The target is a STAS domain-containing protein from Chromobacteriaceae.

Target sequence: MALSIIAGHEQTIYQAAQWRAELDAALRSGEDILLDLSAIEEIDCAGAQVLLWLQREGARLERRVELLSPSRALGAFLLLMGMEDELAFTRGGGGDGS

Starting nanobody sequence: QVQLVESGGGLVQAGGSLRLSCAASGFTSSIDRMGWYRQAPGKQRELVAAIKSNGTPLYADFVKGRFTISRGNAKNTVYLQMNSLSVEDTAVYYCATEVRHPGSTISIIYWGQGTQVTVSS

Every structure and outcome described here was computed, not measured.

## Round 1

The first swaps were K52Y and N54S in CDR2, where neither residue had a stable contact, and S104R in CDR3, where serine hydrogen-bonded to target Glu22. The variant came out ahead in the prediction and became the current lead.

The new residues at most grazed the target, but the pose shifted: binder Arg33, Tyr37 and Gln44 gained hydrogen bonds to target Ser38, Asp36 and Glu66, respectively. That repositioning may explain the gain, though no single swap can be credited.

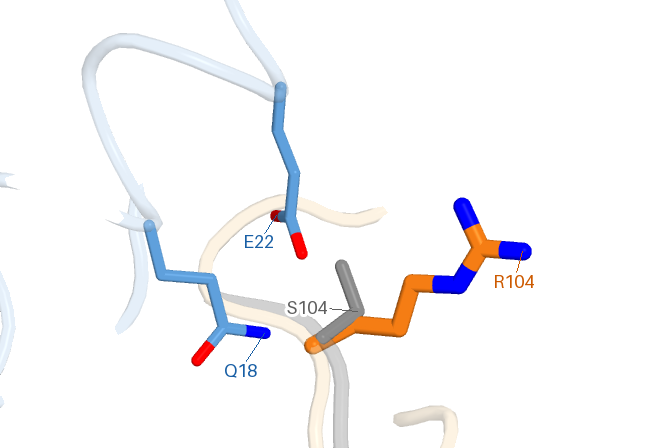
S104R beside target Gln18 and Glu22, with the old side chain gray, the new one orange and target residues blue. Each close-up shows one of several predicted models, with close polar atoms joined by dashes; the description keeps to bonds found in a majority of the models.

## Round 2

G103Q, I106S and I109V changed CDR3. The glycine's backbone bonded to target Gln18, Ile106 lay against target Ile5, Glu22 and Leu23, and Ile109 covered the target strand from Ser4 to Ile6. This combination fell far behind, with no reliable pose. Shrinking both isoleucines may have removed too much hydrophobic surface.

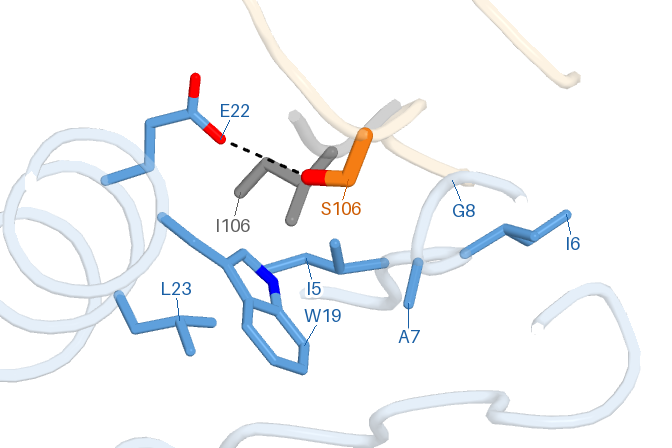
I106S among target residues including Ile5, Glu22 and Leu23.

## Round 3

Next came E98I, T105N and S107M in CDR3. Glu98 touched target Ile6, with which Ser107 shared a backbone hydrogen bond. Thr105 nestled against target helix residues Gln15, Gln18 and Trp19 and hydrogen-bonded to Gly8, Gln11 and Glu22. The prediction put the variant far behind and could not place it confidently. Larger side chains may have crowded this close-fitting stretch.

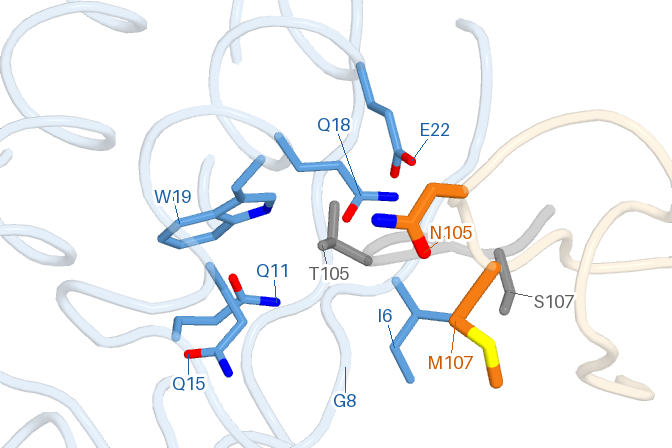
T105N and S107M overlaid on the lead's pose, near target Ile6, Trp19 and Glu22.

## Round 4

I108R alone replaced a CDR3 isoleucine that only brushed target Leu3, Ser4 and Ile5. It came out far ahead in the prediction and was carried forward.

Arg108 rested against target Leu3. Arginine can lay its aliphatic stem on a hydrophobic neighbor while keeping its charge in water, which might suit this spot, but that modest contact hardly explains so large a gain.

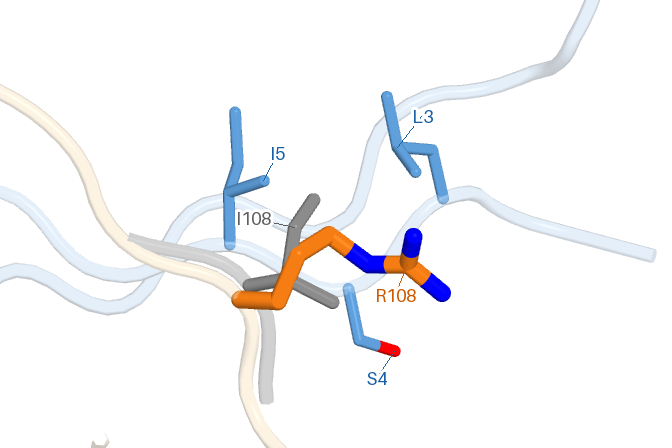
I108R beside target Leu3, Ser4 and Ile5.

## Round 5

R33F, T105W and R108Y introduced aromatics. Arg33 in CDR1 had a salt bridge to target Asp36 and a hydrogen bond to Ser38, while the threonine met the target helix and Arg108 met target Leu3. The result was far behind, its pose uncertain. Phenylalanine cannot form a salt bridge, and tryptophan was probably too bulky for the threonine's site.

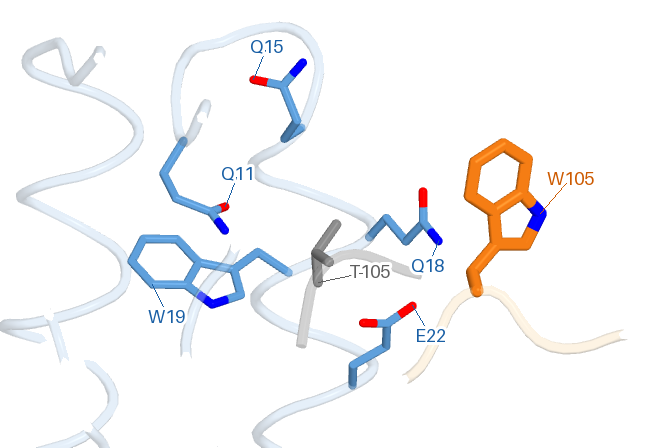
T105W overlaid on the lead's pose, near target Gln15, Gln18 and Trp19.

## Round 6

T105S, I106Y and I109V altered three residues packed along the target's helix and strand. Together they landed far behind.

Ser105 still bonded to target Glu22 but lost the threonine's other contacts. Tyr106 touched target Ile5, Trp19 and Glu22, and Val109 kept its predecessor's partners. Elsewhere, binder Tyr52 lost target His9 and binder Gly103 lost target Gln18. Threonine's methyl may help seat the loop, although the tyrosine could also have displaced it.

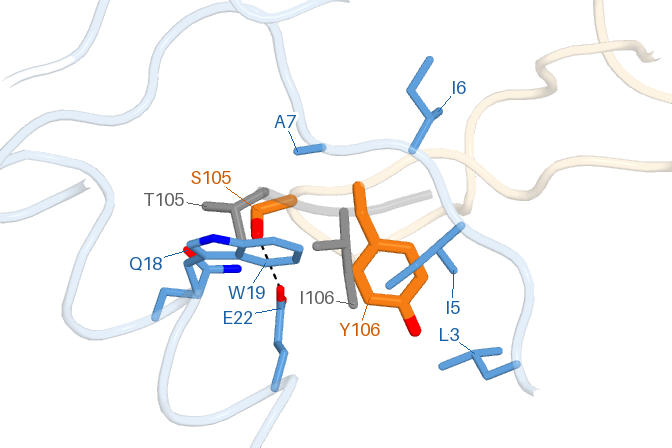
T105S and I106Y near target Ile5, Trp19 and Glu22.

## Round 7

R33Y, T105Y and I109Y put tyrosines at the binder's contacts with target Asp36, the helix and the Ser4 strand. The design trailed far behind in the prediction, without a dependable pose. Lost charge pairing and crowding by the rings are both plausible causes.

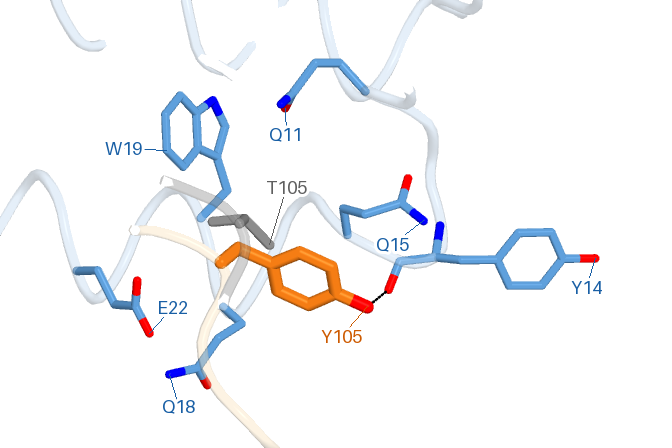
T105Y near target Gln15, Gln18, Trp19 and Glu22.

## Round 8

S107L changed a serine whose only steady contact was its backbone bond to target Ile6. This one swap put the design far behind, and no convincing pose emerged. Leucine can make the same backbone bond, so its side chain probably hindered the close approach of the two chains.

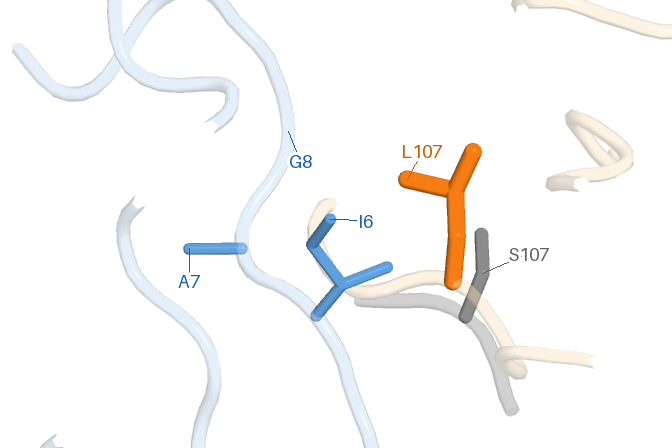
S107L beside target Ile6, Ala7 and Gly8.

## Round 9

S107W, R108L and I109Q rewrote the segment running along target Leu3 to Ile6. The variant came out far behind.

Trp107 kept the backbone bond and reached target Gly8, His9 and Ala39, but Leu108 only grazed target Ile5, and Gln109 lost the backbone pairing with target Ser4. Framework contacts with target Asp36, Leu68 and Ser69 were lost too. The extra local packing apparently could not offset a poorer overall fit.

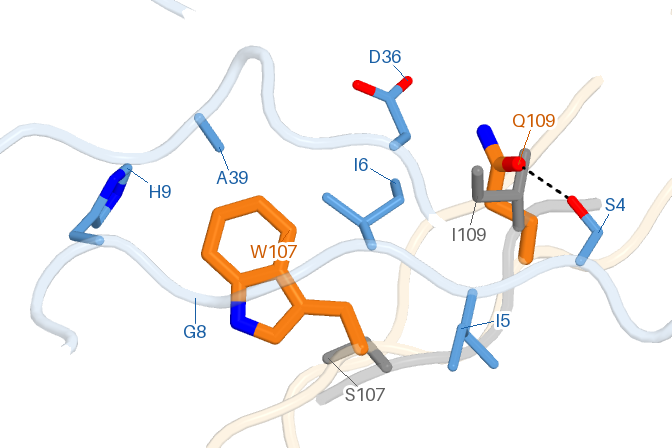
S107W and I109Q near target Ser4, Ile6, His9 and Ala39.

## Round 10

I106L reshaped the side chain lying against target Ile5, Glu22 and Leu23. It finished about level in the prediction, so the current lead kept isoleucine. Leucine preserved those contacts and added target Ala7 and Trp19, while binder Thr105 lost touch with target Gln15. The site appears to accept either aliphatic shape.

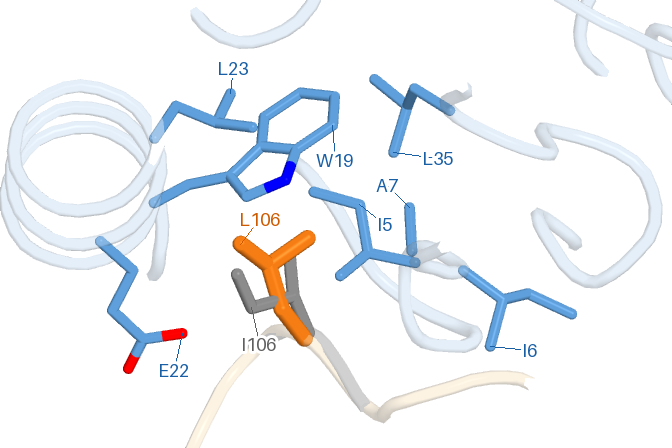
I106L among target Ile5, Ala7, Trp19, Glu22 and Leu23.

## Round 11

G103Q, T105I and I106L changed residues facing the target helix around Gln18 and Glu22. The trio came out behind.

Gln103 retained the backbone bond, and Leu106 packed as it had alone. Ile105 still met the helix but lost the bonds to target Gly8 and Gln11 and the side-chain bond to Glu22. The missing hydroxyl is a likely cause, though G103Q may have contributed.

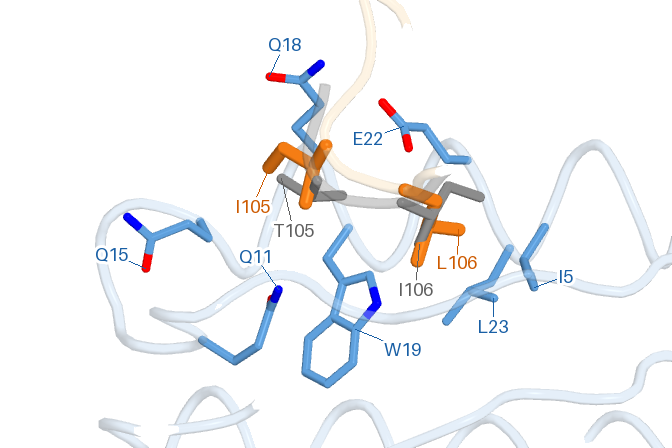
T105I and I106L near target Ile5, Gln11, Trp19 and Glu22.

## Round 12

T105A, R108L and I109S replaced residues touching the target's helix, Leu3 and Ser4 to Ile6, respectively. The prediction left this variant far behind, with its placement unresolved. Alanine and serine probably offered too little packing surface, and alanine also lacks threonine's hydroxyl.

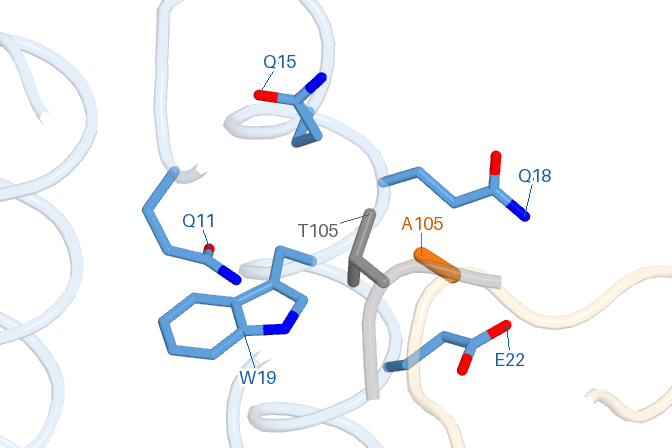
T105A near target Gln15, Gln18, Trp19 and Glu22.

## Round 13

G103Y, R104H and S107I came together. The glycine and serine made backbone bonds to target Gln18 and Ile6, and in the current lead Arg104 formed a salt bridge with target Glu22. The variant ended far behind and lacked a trustworthy pose. A branched residue at binder position 107 may have interfered as leucine did, and mostly neutral histidine is a poor salt-bridge partner.

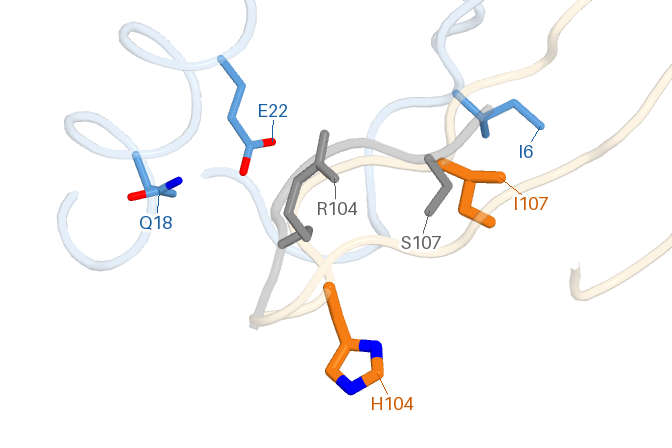
S107I and R104H with target Ile6, Gln18 and Glu22.

## Round 14

R33A, I106V and I109R changed the partner of target Asp36 and both isoleucines packed against target Ile5. These swaps came out far behind, with no reliable docking. Removing a salt bridge while putting charge onto a largely hydrophobic patch could account for that.

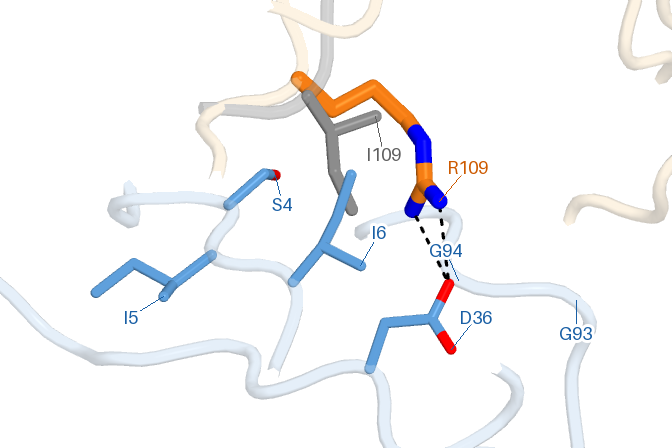
I109R near target Ser4, Ile5, Ile6 and Asp36.

## Round 15

Y52F, R104K and R108A altered the contacts with target His9, Glu22 and Leu3, respectively. In the prediction they fell far behind.

Phe52 had no lasting contact, Lys104 touched target Glu22 without a salt bridge, and Ala108 merely skimmed the strand. Several small losses may have added up, even though two swaps were conservative.

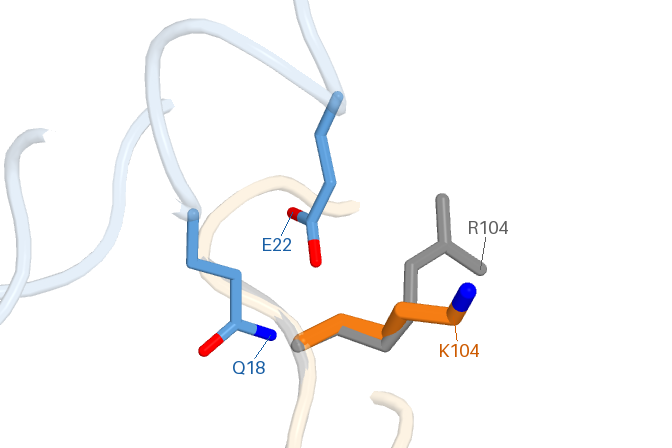
R104K beside target Gln18 and Glu22.

## Round 16

Y52L, T105L and I106T replaced the tyrosine on target His9 and the pair packed against the target helix. The design came out far behind, its pose undetermined. Making binder position 105 nonpolar and 106 polar probably mismatched both sites.

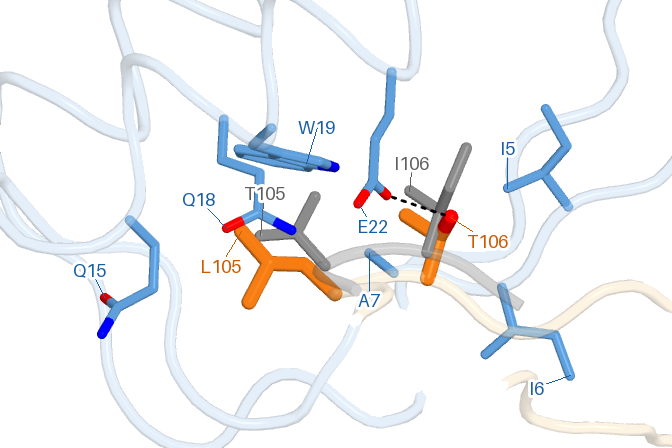
T105L and I106T near target Ile5, Gln18, Trp19 and Glu22.

## Round 17

R33Y alone replaced the arginine bonded to target Asp36 and Ser38. The prediction placed it far behind and gave no dependable pose. Tyrosine can donate a hydrogen bond but has no positive charge, suggesting that the salt bridge helps anchor the binder.

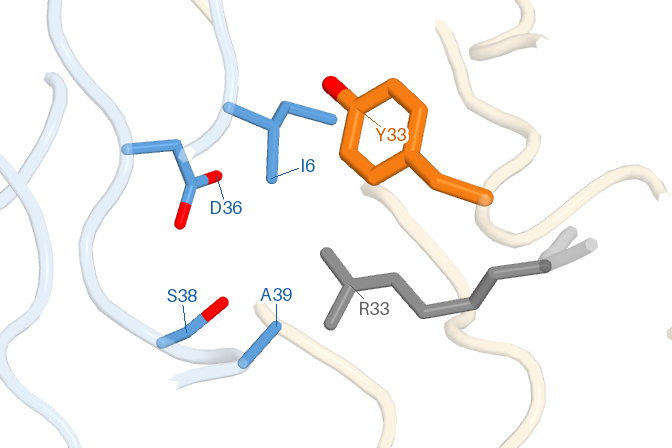
R33Y near target Ile6, Asp36, Ser38 and Ala39.

## Round 18

E98A and S107G trimmed two residues contacting target Ile6, while R108I replaced the arginine on target Leu3. The variant came out ahead in the prediction and became the current lead.

Ala98 and Gly107 kept their contacts, Ile108 only brushed the strand, and binder Arg100 newly touched target Gly8. Removing a charge beside hydrophobic Ile6 on the target, or letting the loop settle closer, may have helped. R108I undid a large earlier gain, so the other swaps may have outweighed it or changed what that position needed.

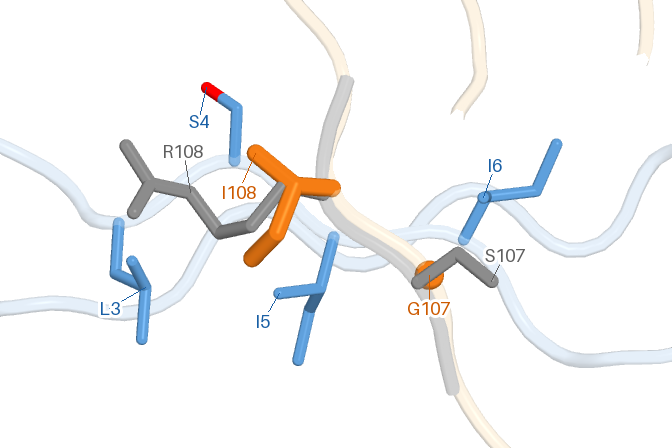
S107G and R108I along target Leu3, Ser4, Ile5 and Ile6.

## What the predictions favor

The round 18 design was the best overall, far ahead of the start in the prediction. It carried K52Y, N54S, E98A, S104R and S107G.

Final sequence: QVQLVESGGGLVQAGGSLRLSCAASGFTSSIDRMGWYRQAPGKQRELVAAIYSSGTPLYADFVKGRFTISRGNAKNTVYLQMNSLSVEDTAVYYCATAVRHPGRTIGIIYWGQGTQVTVSS

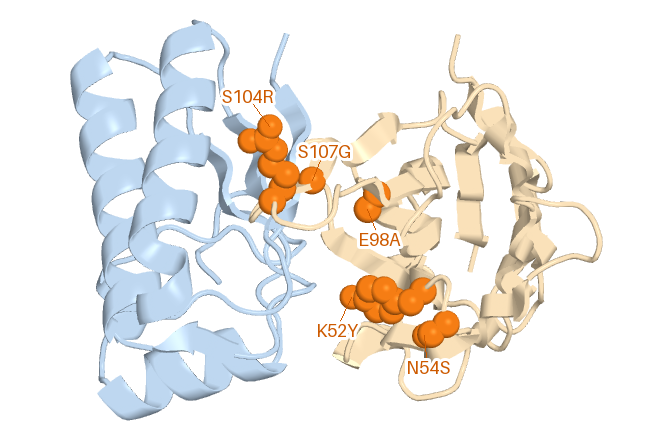
The final complex, with the target pale blue, the binder pale orange and side chains that differ from the start as orange spheres.

The predictions favor a CDR3 that pairs its backbone with target Ser4, Ile6 and Gly8 while packing against the neighboring helix. On the binder, that means threonine at 105 for compact packing plus a hydroxyl, isoleucine or leucine at 106, glycine or serine at 107, and probably isoleucine at 109. Outside CDR3, they favor Arg33 opposite target Asp36. Binder Tyr52, Ala98 and Arg104 appear compatible, but these positions, like 105 and 109, were changed only in combination. The preference at 108 may depend on its neighbors.

The clearest things to avoid for predicted binding are losing Arg33 and adding bulk at 107. The combined swaps also argue against replacing Thr105 or putting polar side chains at 106 and 109.